# Designing a minibinder against Calothrix FtsH

This site on the ATP-dependent metalloprotease FtsH from Calothrix sp. PCC 6303 poses a mixed chemical problem. A strand edge offers backbone hydrogen bonds, leucine and isoleucine side chains form a greasy patch beside it, and polar and charged residues line the rim. A binder must cover the patch without stranding those polar groups.

Target sequence: MQRLLTIIILLTLSGCIQKPVMPRETWEYGRFVQEVKNGKVEKVSLTSDRTTAIVKVKQDPDLKEVSLIQDPNLINILSQNEVDLSILPPSDR

Starting binder, 76 residues: SLDELSADQRQFLVEAGDKIAREIRAEQGPHAPISSKQFKAAFRQERREHPEYNISLNKGAEFFMERQVPIVAAQQ

All structures and binding effects here come from computation, with none measured. Each variant is compared with the template, the best design up to that point. Residues belong to the binder unless labelled as the target's.

## The target's helix and strand edge

For p.Glu62Gln with p.Glu66Phe, the predicted binding outlook is strongly negative. Both positions lie in the binder's third helix, where Glu62 hydrogen-bonds to target Asn76 and Glu66 rests against target Ile75. The variant cannot be placed reliably on the target, so its contacts are unknown. It sheds two negative charges and adds a ring, and neither mutation can be blamed individually.

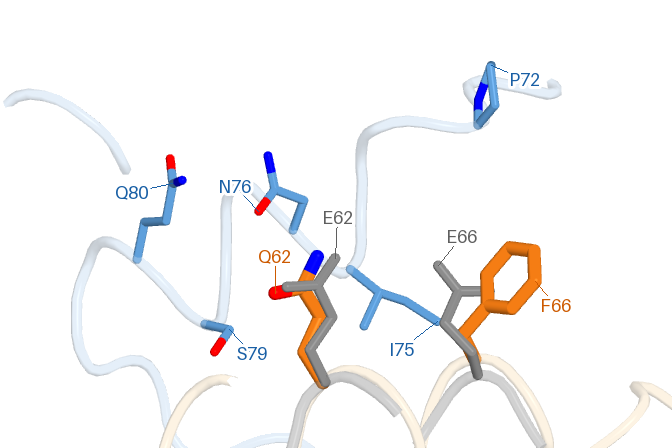
Close-up of p.Glu62Gln and p.Glu66Phe with target Pro72, Ile75, Asn76, Ser79 and Gln80, showing old side chains in gray, new ones in orange and target residues in blue. These views use one predicted model apiece and draw its polar contacts as dashes; the text follows the consensus of the predictions, so the two can differ.

The variant combining p.Ser36Tyr and p.Glu66Tyr shows greatly reduced predicted binding. Ser36, in the second helix, hydrogen-bonds to the backbone of target Val83 and Leu85, and its own backbone also pairs with that leucine's. No dependable arrangement emerges after mutation. Tyrosine may be too large for such a close approach, although the change at 66 clouds that inference.

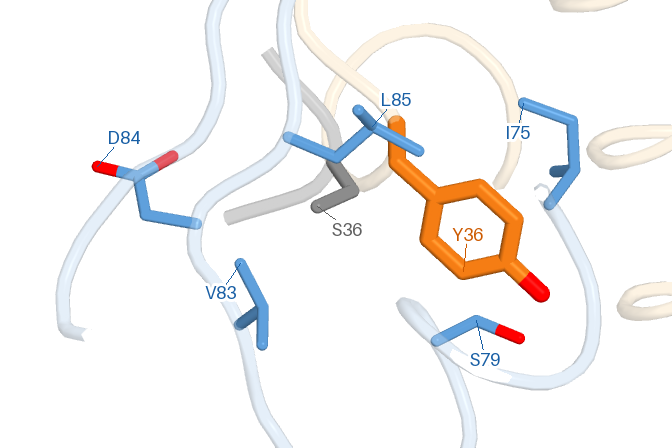
Position 36 in p.Ser36Tyr, with target Ile75, Ser79, Val83, Asp84 and Leu85.

On p.Met65Trp, the computed verdict is a large loss. Met65 reaches from the third helix into the patch formed by target Ile75, Leu85 and Ile87. With tryptophan, the binding geometry becomes uncertain. A rigid double ring probably cannot follow a surface that slim, flexible methionine fits.

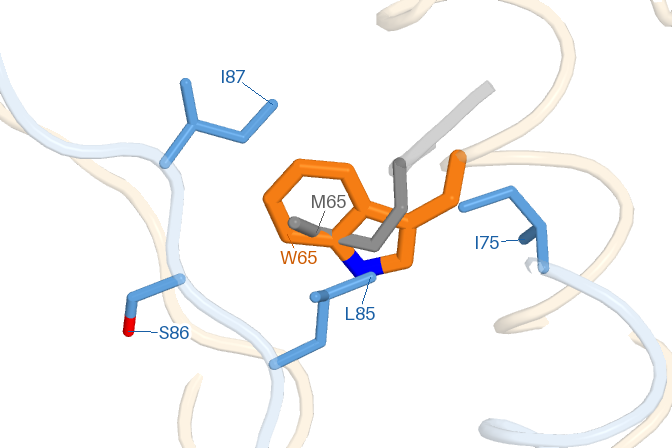
The p.Met65Trp mutation beside target Ile75, Leu85, Ser86 and Ile87.

A binder carrying p.Ser36Ala and p.Glu66Asp is predicted to be much poorer than the template. Ala36 keeps the backbone pairing with target Leu85 but has no hydroxyl for the side-chain bonds, and Ser35 loses its bond to target Asp84. The shorter Asp66 only grazes target Arg50 and Ile75. New contacts at Val69 and Ile71 do not compensate, and either mutation could account for the loss.

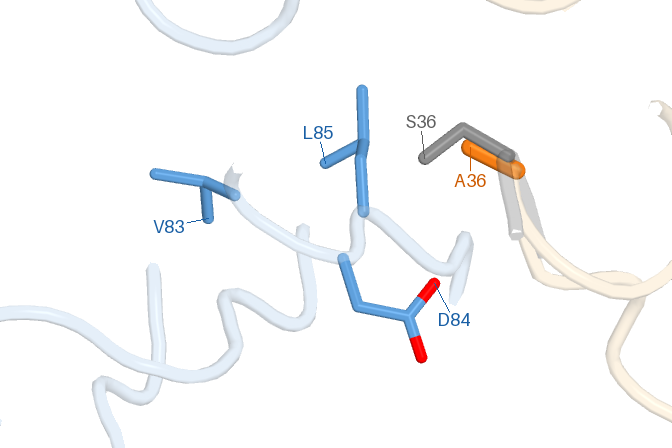
The p.Ser36Ala mutation with target Val83, Asp84 and Leu85.

With p.Ser36Gly, the binder is expected to hold the target far less firmly. The modelled complex is too uncertain to read, but this mutation stands alone, so it does implicate Ser36. Glycine removes the hydroxyl that bonds to the target strand and may also loosen the helix.

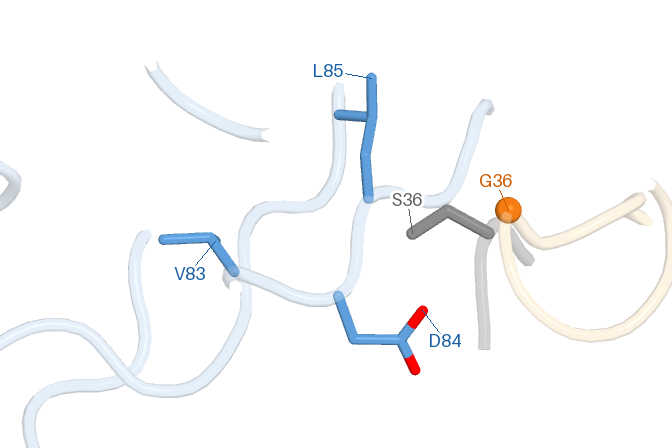
The p.Ser36Gly mutation with target Val83, Asp84 and Leu85.

The change p.Met65Val makes the predicted hold looser. Valine still touches target Ile75, Leu85 and Ile87, but the binder shifts: Glu62 and Val69 gain contacts, while Asn58 loses its backbone bond to target Ser79. A short, branched side chain may reach the patch only by displacing the helix, suggesting that shape matters as well as hydrophobicity.

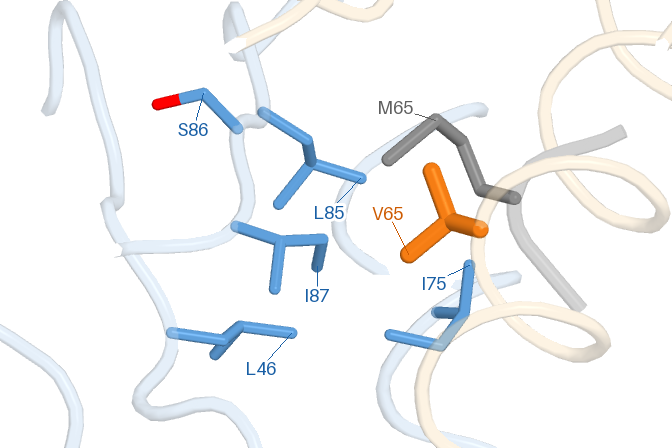
The p.Met65Val mutation among target Leu46, Ile75, Leu85, Ser86 and Ile87.

## The rim of the interface

For p.Asn58Phe, the computed outlook is negative. This third-helix position bonds to target Ser79 through its backbone, which phenylalanine preserves, and Val69 gains a backbone bond to target Arg50. The contacts do not explain the decline, though a hydrophobic ring may sit poorly on this polar rim.

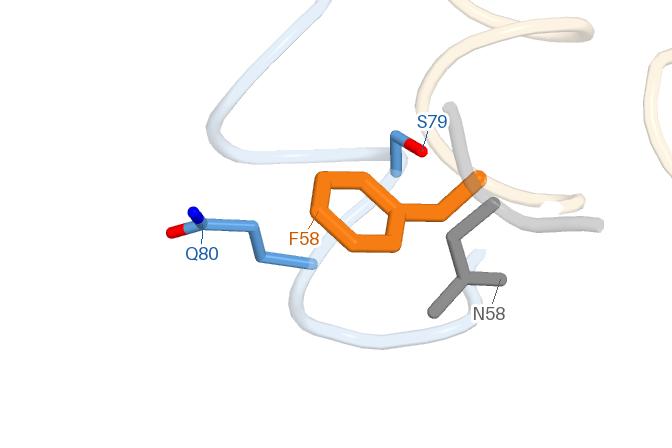
The p.Asn58Phe mutation near target Ser79 and Gln80.

The p.Ala74Ile variant shows essentially unchanged predicted binding. Near the end of the third helix, isoleucine turns a faint contact with target Gln70 into a fuller one, while Val69 and Ile71 gain contacts around target Ser48 and Arg50. Extra contact at this edge does not necessarily bring a benefit.

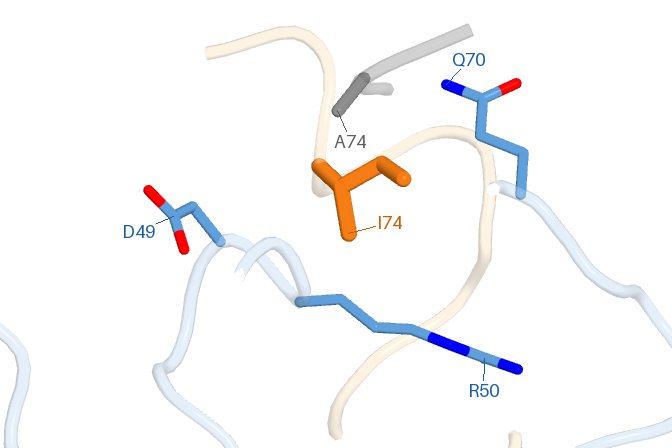
The p.Ala74Ile mutation with target Asp49, Arg50 and Gln70, with the old binder overlaid on the new pose.

On p.Ala73Lys, the predicted verdict is neutral. Alanine skims target Arg50, and lysine just brushes target Gln70. The added charge probably stays in solvent, where it matters little.

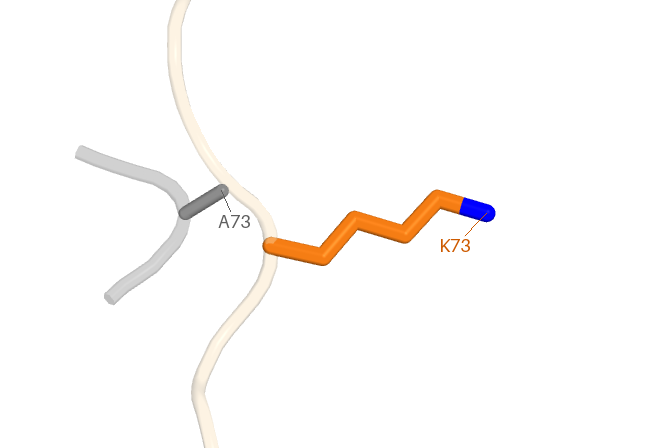
The p.Ala73Lys mutation, with the old binder overlaid on the new pose and no target residue near enough to draw.

With p.Pro33Ile, the binder is predicted to be better than the template. In the loop before the second helix, proline makes only glancing contact with target Ile87, whereas isoleucine settles against target Pro89. This plausibly extends the nonpolar interface, although freeing the backbone from proline's ring could also help. This variant becomes the template.

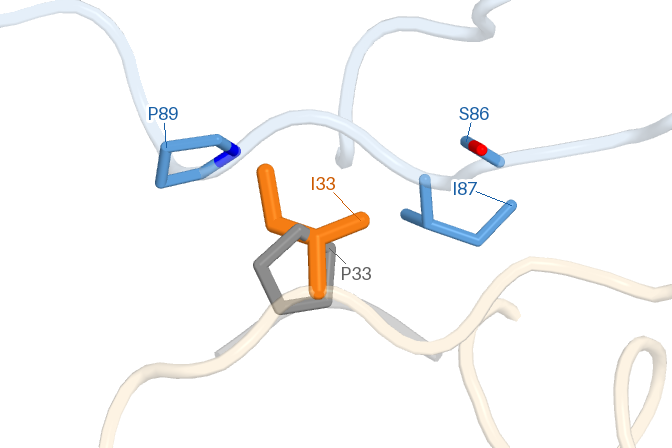
The p.Pro33Ile mutation beside target Ser86, Ile87 and Pro89.

## The hydrophobic patch and its polar neighbours

With p.Met65Gln and p.Glu66Arg, the binder is expected to hold the target much less firmly. Gln65 touches target Leu85 and bonds to its backbone, but gives up target Ile75 and Ile87. In the current template, Glu66 forms a salt bridge with target Arg50; arginine loses it, keeping only the contact with target Ile75. Polarity in the patch and like charges nearby could both hurt, despite new bonds from Ser36 to target Asp84.

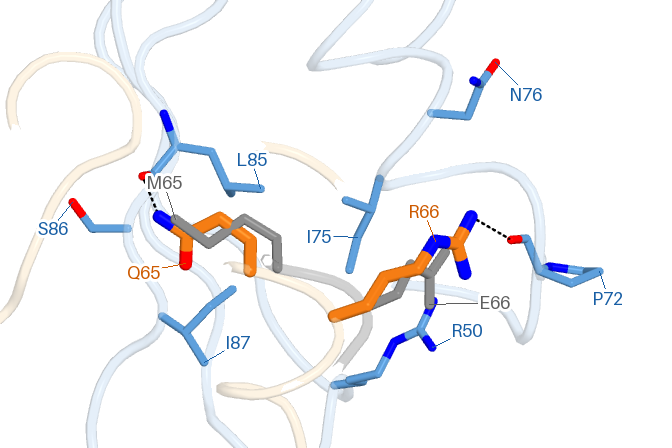
The p.Met65Gln and p.Glu66Arg mutations with target Arg50, Pro72, Ile75, Asn76, Leu85, Ser86 and Ile87.

Combining p.Glu62Asp with p.Glu66Tyr leaves the predicted hold neither tighter nor looser. Asp62 keeps the bond to target Asn76, adds one to target Ser79 and touches target Ile75. Tyr66 also lies against that isoleucine but forfeits the salt bridge. Ser36, Lys40 and Asn58 lose polar contacts too, so gains and losses may cancel. The bridge from position 66 appears dispensable in this setting.

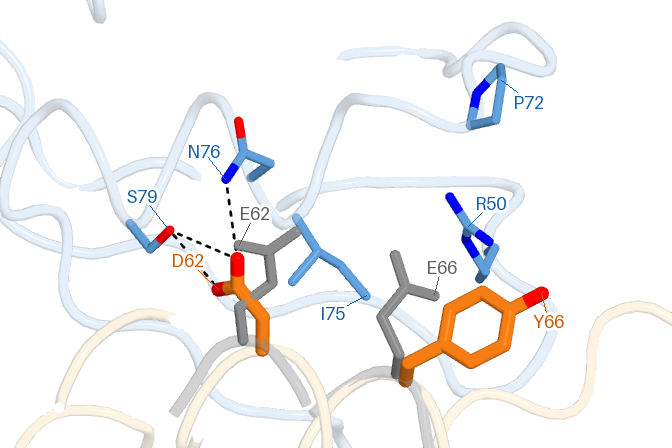
The p.Glu62Asp and p.Glu66Tyr mutations with target Arg50, Pro72, Ile75, Asn76 and Ser79.

For p.Lys37His with p.Ile71Val, the computed outlook is neutral. In the second helix, His37 leans on target Asp84 and bonds to it through the backbone, as lysine does, suggesting that a full positive charge is unnecessary. The smaller Val71 loses touch with target Arg50 at no evident net cost.

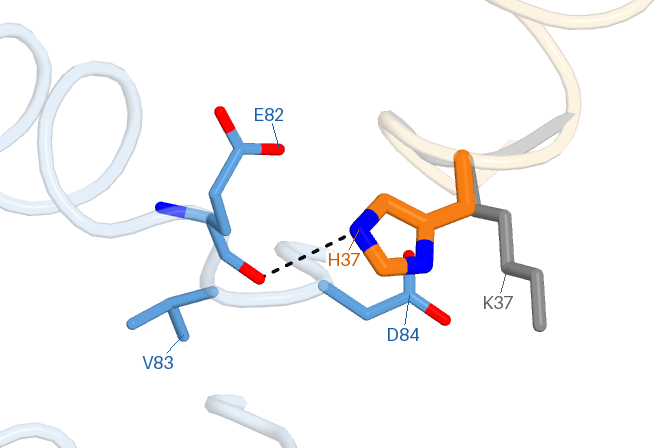
The p.Lys37His mutation with target Glu82, Val83 and Asp84.

The variant with p.Glu62Leu and p.Glu66Ile shows sharply reduced predicted binding, and its position on the target is unresolved. These nonpolar side chains can supply neither the hydrogen bond to target Asn76 nor the salt bridge to target Arg50. Both variants lacking an acid at 62 and 66 fare badly, which hints that at least one should remain.

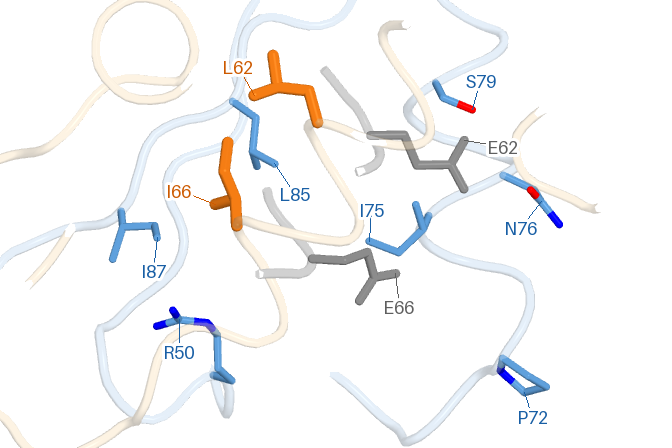
The p.Glu62Leu and p.Glu66Ile mutations with target Arg50, Pro72, Ile75, Asn76, Ser79, Leu85 and Ile87.

## Along the binder's helices

On p.Glu52Lys with p.Lys59Leu, the computed verdict is a gain. Neither position 52, in a loop, nor 59, in the third helix, contacts the target consistently before or after. Elsewhere, Val72 gains contact with target Ser48 and Ile87 and the Ser36 backbone bonds to target Asp84, while Lys40 loses its salt bridge to target Glu82. The effect may be indirect, through how the helices sit, and cannot be assigned to either mutation. Both are carried into the template.

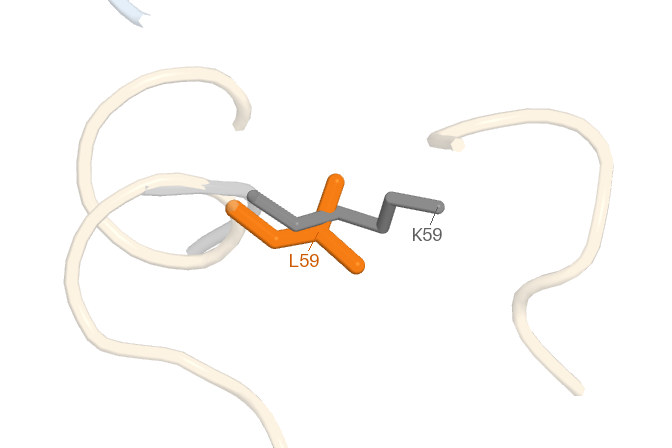
The p.Lys59Leu mutation, with no target residue close enough to draw.

A binder with p.Lys37Tyr and p.Val72Ala is predicted to be poorer than the template. Tyr37 retains lysine's contacts with target Asp84, but Ala72 no longer reaches target Ser48, Ile87 or Pro89. Ser36, Asn58 and Val69 also lose contacts, while Met65 gains one with target Ile75. Trimming Val72 is the likelier cause, though it is not tested alone.

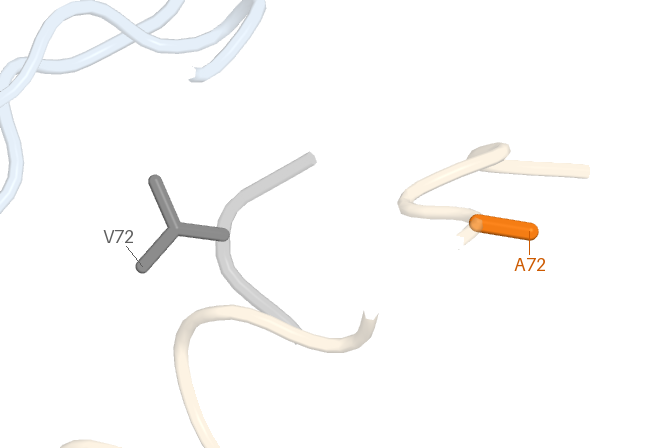
The p.Val72Ala mutation, with the old binder overlaid on the new pose and no target residue within drawing range.

## What the target wants

The best design carries p.Pro33Ile, p.Glu52Lys and p.Lys59Leu. It is predicted to bind far better than the starting binder, with a confidently modelled interface.

Final sequence: SLDELSADQRQFLVEAGDKIAREIRAEQGPHAIISSKQFKAAFRQERREHPKYNISLNLGAEFFMERQVPIVAAQQ

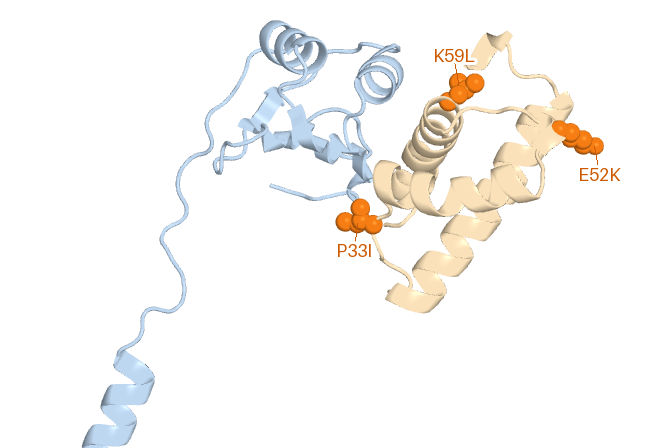
The whole final complex, with the target in pale blue, the binder in pale orange and side chains that differ from the start as orange spheres.

The predictions favor a small hydroxyl-bearing residue, serine, at 36 against the backbone of target Val83 and Leu85, flanked by Ser35 and Lys37 bonding to target Asp84. At 65 they favor long, flexible, nonpolar methionine over target Leu85 and Ile87. Val69, Val72 and Ile33 extend that nonpolar cover toward target Ser48 and Pro89, though only position 33 is tested by itself.

On the rim, they favor an acid at 62 facing target Asn76. Glu66 suits target Arg50 and Ile75, but tyrosine is tolerated alongside Asp62. Keeping Lys52 and Leu59 together is favored, while positions 73 and 74 appear permissive.

The predictions argue against replacing Ser36, putting bulky or short branched residues at 65, and placing phenylalanine at 58. Less certainly, because the evidence comes from paired mutations, they also disfavor a polar residue at 65, arginine at 66, removing both acids at 62 and 66, and shrinking Val72.